Antibody Fv variants against a DUF1311 domain-containing protein

The target was a DUF1311 domain-containing protein from Acinetobacter.

Target sequence: MEFEKILISKFGLGLLMIVMSNLSYAELVQKLSQTQYDQRLQQYTVQINETKKVLDDPSAKSDAATQKHAFCTRLKVYQQIADMSQANIKLGGANIMLMAANSFLERQKQSFTDSGMTEQVFCAASKVEH

Starting Fv, numbered sequentially along each chain: VH: QVQLVQSGAEVKKPGSSVKVSCKASGGNFLYQFISWVRQAPGQGLEYLGEVFPPLDETNYNKKFKGRVTITADKSTSTAYMELSSLRSEDTAVYYCARLAKGDDDSDDSEDYWGQGTMVTVSS VL: DVVMTQSPLSLPVTLGQPASISCRSSQSVLYSNGINNLNWFQQRPGQSPRRLIYKASNRDSGVPDRFSGSGSGTDFTLKISRVEAEDVGVYYCMQMNYNGITFGQGTKLEIK

In silico complex, binder last:
Amino acid sequence: MEFEKILISKFGLGLLMIVMSNLSYAELVQKLSQTQYDQRLQQYTVQINETKKVLDDPSAKSDAATQKHAFCTRLKVYQQIADMSQANIKLGGANIMLMAANSFLERQKQSFTDSGMTEQVFCAASKVEH
Amino acid sequence: QVQLVQSGAEVKKPGSSVKVSCKASGGNFLYQFISWVRQAPGQGLEYLGEVFPPLDETNYNKKFKGRVTITADKSTSTAYMELSSLRSEDTAVYYCARLAKGDDDSDDSEDYWGQGTMVTVSS
Amino acid sequence: DVVMTQSPLSLPVTLGQPASISCRSSQSVLYSNGINNLNWFQQRPGQSPRRLIYKASNRDSGVPDRFSGSGSGTDFTLKISRVEAEDVGVYYCMQMNYNGITFGQGTKLEIK
């Protein structure tokens, strides 16, 4: 008890951030009602649609940094859909949403592999802006 | 009980386009893939592509080399398939279908097929 | 892309005898959750396709128990224990994955 308090105070900020991140994934992923799931999915869909204005509109005039940010946001949102759907797999639509999100993510992972790059390297600067 | 109702038969000239509609009712249009399958006279079943309306995600059979476009309108629960640069070999019955993509224990749900839309391409 | 290959393509059978149709995929259709997304369809003359078997071995509602499916990964079989006159038609295997759907070429079952 006292030994752990001393260690935490000396490495506290970094260890707390790591522990809070793990708790956010493992322990704070909530089971949702069907209504809550549908509402969050709608919010994620709005975020994906915002990225389409930058990435998928041929008339869009955006610089490379803006395009990179939008692409990395899209990857993050698809991962959030997959994680939420997996955690709530018994809800209506969750198994299909998980399949659809994983299909997108697997296609992007293959594209990164083919180019010799990883999402972590490509998206590092974009994650800082959030 | 899902119903898929397709638009009526069409006669088209080579080089033109056709757009077939598929209206879904009695189910949750939001959480299903709508697939398009055709069958030329005396031939087998051929997948064209599909749309997942919640995310507006599509998959296409590469055989059609970008001639097919599949869309969805969530407000009307309607999917569309457009085939461009029509050829005589595109003469077929075109079906929309909800084919259960099950990966859990609860996915013994039925497949649903539209009634089919005959598209005849002739000069 | 996944290629589905059926054998035989033509299957004449004597009434009351067994029939067997093979379907081979170019890639495994076994997902990480242990499920084979491999379906079998029957199309009778002049009718729309009807699903017989889903997830490789599960009979759909209303399908007679003389129909059975088996296999895993890349090799699948549809069996009819005793062929009846109403079984005439074309049989298709179909795989589904996140990226689409592939049908086999079809097997035409006829009574000798």

All structures and binding outcomes here were predicted computationally, and none was measured in an assay.

The first candidate carried VH L55S, in CDR-H2. Leu55 had rested against target Tyr78 and Met97, with its backbone hydrogen-bonded to Lys52. The edit was predicted to leave the Fv binding about as tightly as the starting design, which remained the current lead. The pose shifted, placing Ser55 against target Leu41, while the backbone of VH Thr58 took over the bond to target Lys52. This rearrangement may have offset the lost hydrophobic packing.

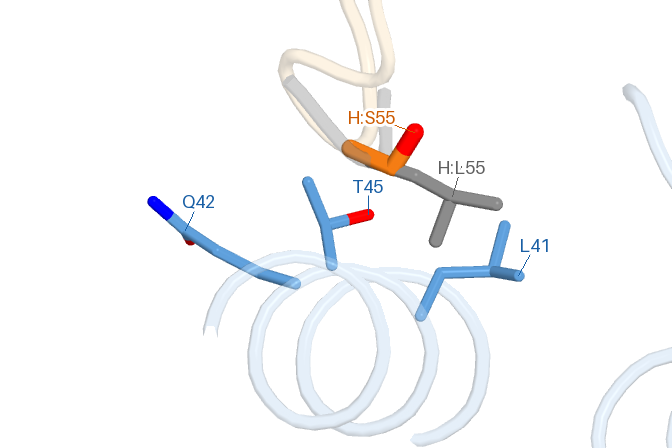
VH L55S near target Leu41, Gln42 and Thr45, with the old binder laid onto the new pose, the old side chain gray, the new one orange and target residues blue. Here and below, any dashes link polar atoms that lie close in one sampled model; the text follows the consensus of the predictions, so the two can differ.

The next edit was VL N99W, in CDR-L3, where Asn99 had hydrogen-bonded to target Ser103 and Arg107. What it produced was essentially unaltered predicted binding, and it was not kept. Trp99 lay against target Glu106, Arg107 and Gln110, apparently an even exchange of hydrogen bonds for packing.

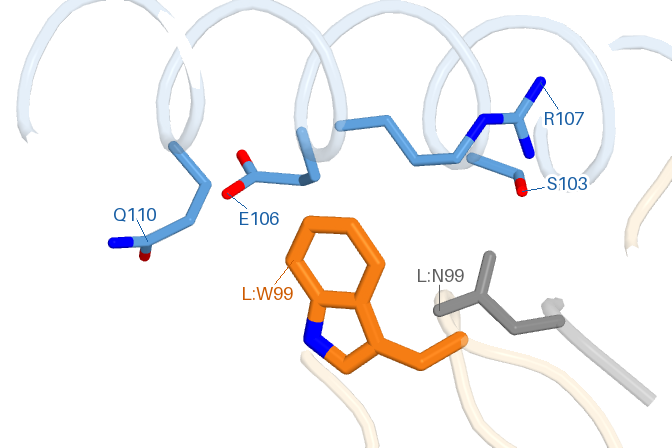
VL N99W with target Ser103, Glu106, Arg107 and Gln110.

VH F52V removed a CDR-H2 ring that had covered target Ile96, Met97 and Ala100. In terms of predicted binding, it was neither a gain nor a loss, and Phe52 stayed. Val52 reached only Ala100 of that patch. New contacts from VH Phe33, Glu57 and Asn59, to target Ala100, Phe104 and Arg107 respectively, may have compensated for the smaller side chain.

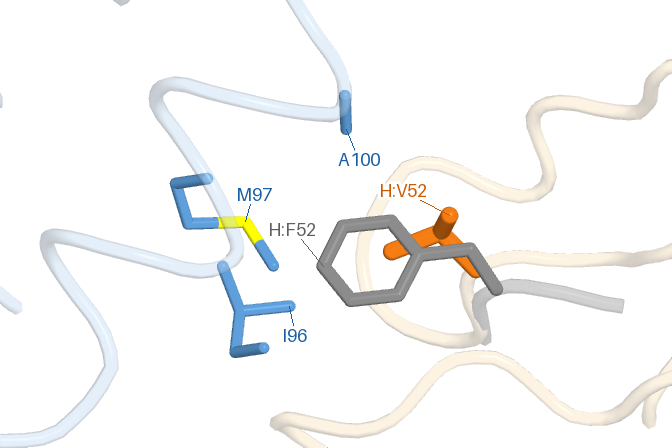
VH F52V with target Ile96, Met97 and Ala100.

Another candidate carried VL N99L, again replacing the asparagine bonded to target Ser103 and Arg107. The outcome for predicted binding was a large improvement, and this became the current lead. Leu99 packed against target Glu106 and Arg107. Contacts changed across VH as well: Phe33 met target Ala100, the Thr58 backbone bonded to target Arg107, and Asn59 bonded to target Ser103. Meanwhile VH Tyr31 let go of target Asp38 and Leu41, and VH Pro54 left target Met97. Leucine probably suited the nonpolar stems of the two charged side chains it touched. Since tryptophan had reached them without benefit, size and the accompanying VH adjustments seemed to matter more than hydrophobicity alone.

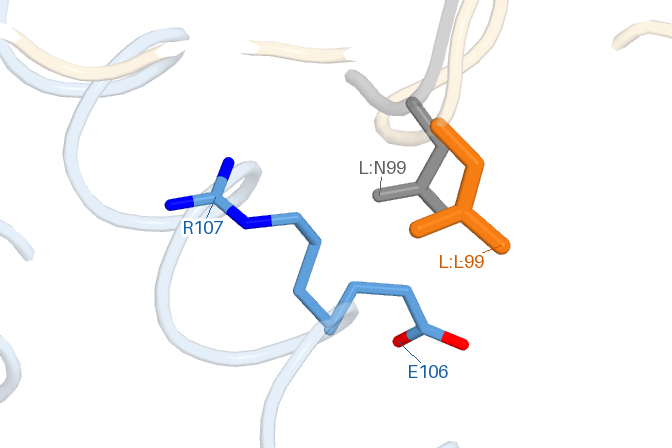
VL N99L with target Glu106 and Arg107, the old binder laid onto the new pose.

On that background, VH L55F enlarged the leucine touching target Tyr78 and Met97. With this edit, modelled binding stayed about where it was, and leucine was retained. Phe55 kept both contacts, added target Thr45, Ile48 and Ile81, and made a backbone hydrogen bond to target Lys52, which also formed a salt bridge with VH Asp56. The contacts did not explain why this broader footprint brought no gain.

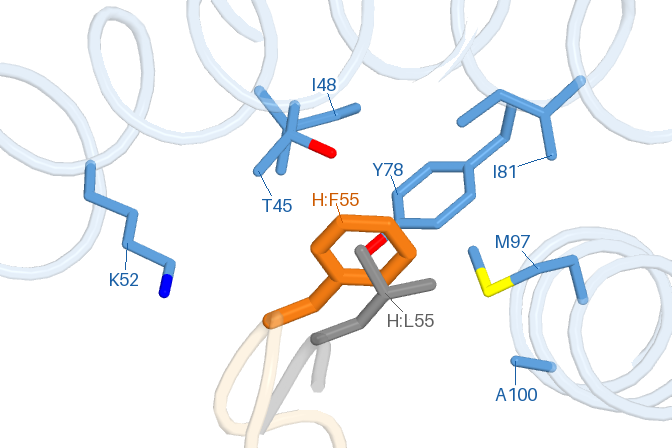
VH L55F with target Thr45, Ile48, Lys52, Tyr78, Ile81 and Met97.

VL Y98S shortened a CDR-L3 residue that had spanned target Met99, Asn102, Ser103 and Glu106, hydrogen-bonding to Asn102 and, through its backbone, to Ser103. Predicted binding worsened, and the edit was dropped. Ser98 touched only target Ser103 and Glu106 and made neither hydrogen bond, while VH Phe33 lost target Met99. Serine was probably too short to cover this stretch of helix.

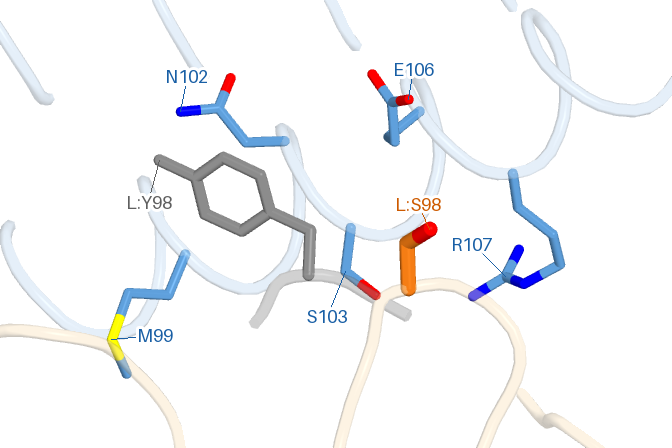
VL Y98S with target Met99, Asn102, Ser103, Glu106 and Arg107.

VH E57L removed a charge from CDR-H2. Glu57 had formed a salt bridge with target Arg107, hydrogen-bonded to Tyr78, and lain against Tyr78 and Phe104. By prediction, the edit left the Fv binding about as tightly as before, so the current lead stood. Leu57 settled on target Ala100 and Phe104, and VH Asp56 gained a salt bridge to target Lys52. Together these may have balanced the lost polar interactions.

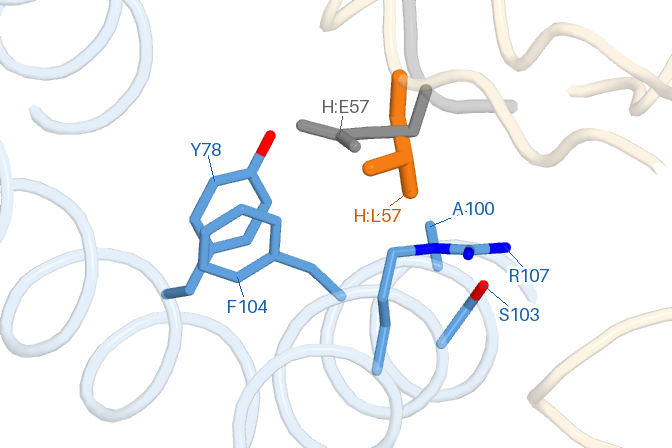
VH E57L with target Tyr78, Ala100, Ser103, Phe104 and Arg107.

VH F52L replaced the ring lying over target Ile96, Met97 and Ala100. What it produced was weaker predicted binding, and it was set aside. Leu52 held target Ile96 and Met97 but lost Ala100. VH Phe33 also came away from target Met99 and Ala100, and VH Tyr31 traded target Ile96 for Asp38 and Leu41. The tolerated valine, though tried on an earlier background, had kept Ala100 covered, which suggested that this contact mattered more than bulk alone.

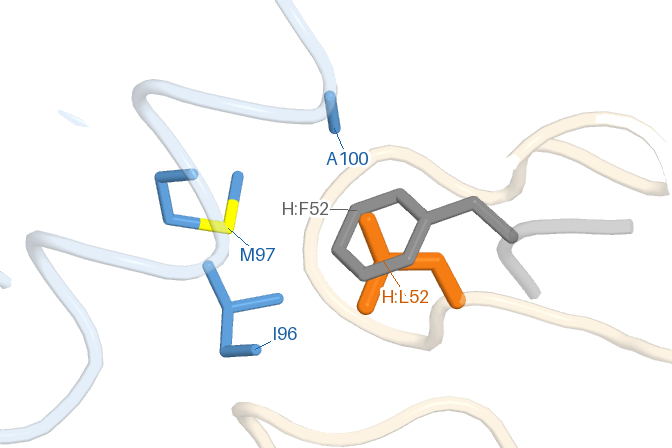
VH F52L with target Ile96, Met97 and Ala100.

In CDR-H3, VH K101Y replaced a lysine that had touched target Met99 and made a backbone hydrogen bond to target Asn95. In terms of computed binding, this was a step backward from the current lead, and lysine stayed. Tyr101 preserved both interactions and added target Ile96, so the contacts did not account for the decline. Loss of the charge or of side-chain flexibility remained a possible cause.

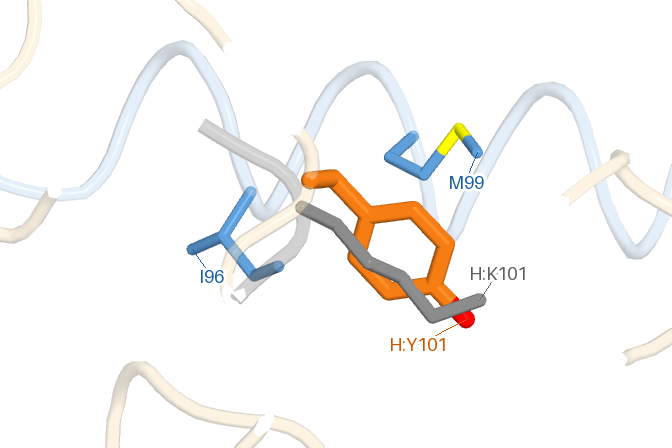
VH K101Y with target Ile96 and Met99.

VH E57D took one methylene out of the glutamate that had engaged target Tyr78, Phe104 and Arg107. The predicted outcome was an improvement in binding, and the edit joined VL N99L in the current lead. Asp57 kept the salt bridge to target Arg107 while giving up the contacts with both aromatic residues. Nearby, VH Asn59 exchanged its hydrogen bonds to target Ser103 and Arg107 for packing against Arg107. The shorter acid may have held the bridge with less strain or less loss of freedom. Given the neutral result with leucine, the placement of the charge seemed more important than its mere presence.

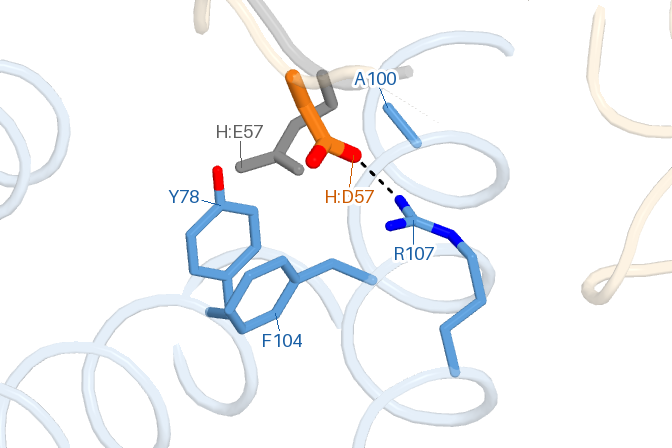
VH E57D with target Tyr78, Ala100, Phe104 and Arg107.

VH P54L changed a CDR-H2 proline that had only grazed target Thr45. Here modelled binding got better, and the edit was carried forward. Leu54 reached target Met97, and its neighbour VH Leu55 gained contact with target Thr45. The longer nonpolar side chain probably filled space beside the methionine, although freeing the backbone from the proline ring could also have helped the loop settle.

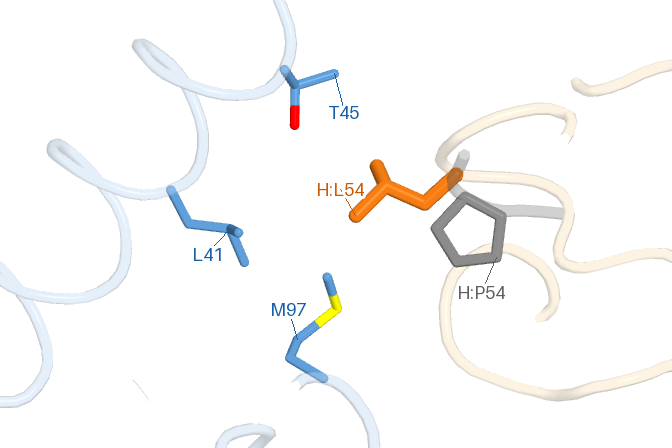
VH P54L with target Leu41, Thr45 and Met97.

Further along CDR-H2, VH N59P replaced the asparagine leaning on target Arg107. Predicted binding held, and the current lead was unchanged. Pro59 leaned on the same arginine. VH Thr58 lost its backbone bond to that residue, while VH Lys62 gained a salt bridge with target Asp114, and the two effects may have cancelled.

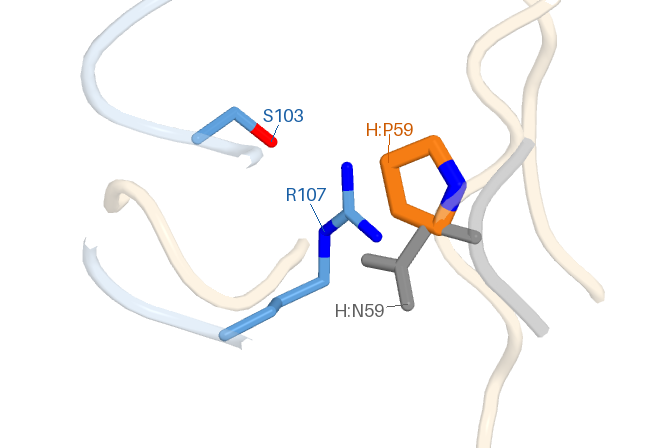
VH N59P with target Ser103 and Arg107.

VH L55Y was made where leucine now touched target Thr45 and Tyr78 and bonded through its backbone to Lys52. The edit was expected to leave binding about as tight as before, and it was not adopted. Tyr55 kept those interactions, hydrogen-bonded to target Thr45 and reached Ile48, Ile81 and Met97. Elsewhere, VH Tyr31 lost target Ile96, and VH Asp57 lost a contact it had by then made with target Phe104. With serine and phenylalanine also neutral, position 55 appeared largely indifferent to side-chain size.

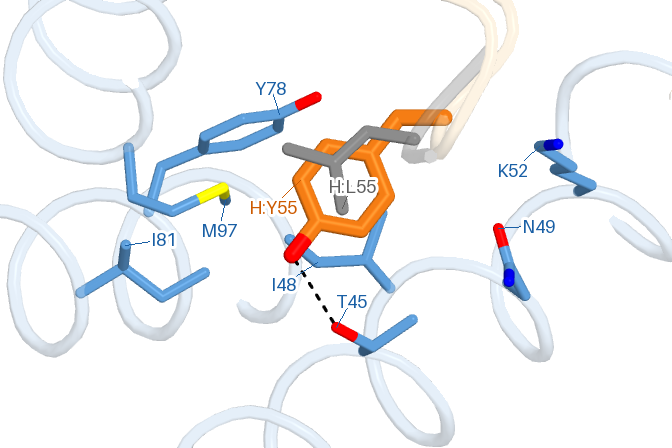
VH L55Y with target Thr45, Ile48, Lys52, Tyr78, Ile81 and Met97.

VL Y98N put an amide in place of the tyrosine spanning target Met99, Asn102, Ser103 and Glu106. What it produced was little change in computed binding, and tyrosine was retained. Asn98 lost target Met99 and the hydrogen bond to Asn102, but it still touched Asn102, Ser103 and Glu106, kept the backbone bond to Ser103 and added a hydrogen bond to Glu106. Set beside serine, this suggested that the ring was dispensable if the replacement still reached Asn102 and bonded to the helix.

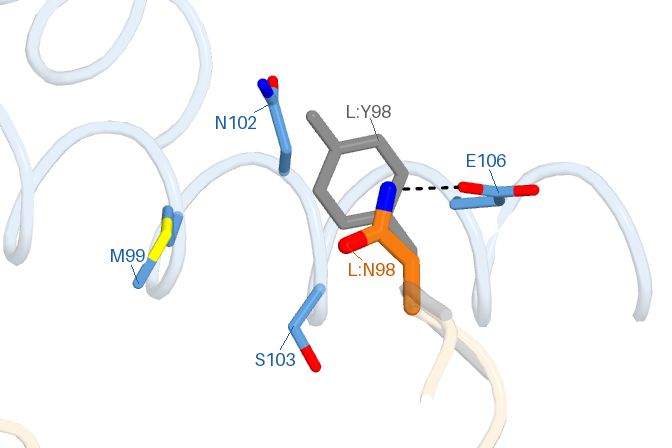
VL Y98N with target Met99, Asn102, Ser103 and Glu106.

The best design overall combined VL N99L, VH E57D and VH P54L. It was predicted to bind far better than the starting Fv, and its interface was modelled with confidence.

Final Fv: VH: QVQLVQSGAEVKKPGSSVKVSCKASGGNFLYQFISWVRQAPGQGLEYLGEVFPLLDDTNYNKKFKGRVTITADKSTSTAYMELSSLRSEDTAVYYCARLAKGDDDSDDSEDYWGQGTMVTVSS VL: DVVMTQSPLSLPVTLGQPASISCRSSQSVLYSNGINNLNWFQQRPGQSPRRLIYKASNRDSGVPDRFSGSGSGTDFTLKISRVEAEDVGVYYCMQMNYLGITFGQGTKLEIK

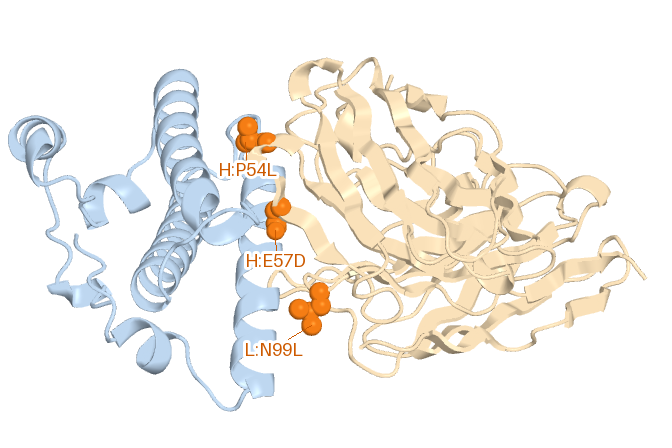
The whole final complex, with the target pale blue, the binder pale orange and the side chains that differ from the start as orange spheres.

Taken together, the predictions favored a binder that covered the target's hydrophobic patch at Ile96, Met97 and Ala100, using aromatic VH Tyr31, Phe33 and Phe52 along with leucine at VH 54. They also favored surrounding target Arg107 with a short acid at VH 57, the backbone of VH Thr58 and a medium aliphatic side chain at VL 99, where leucine gave the largest predicted gain. VL 98 called for enough reach to touch target Asn102 while hydrogen-bonding to the helix, which either tyrosine or asparagine supplied.

The predictions argued against serine at VL 98, tyrosine at VH 101 and leucine at VH 52, which left target Ala100 without its contacts from VH 33 and 52. VH 55 accepted small and large residues, and VH 59 accepted proline. Larger rings at VH 55 or VL 99 touched more of the target without improving predicted binding, so fit appeared to count for more than added bulk.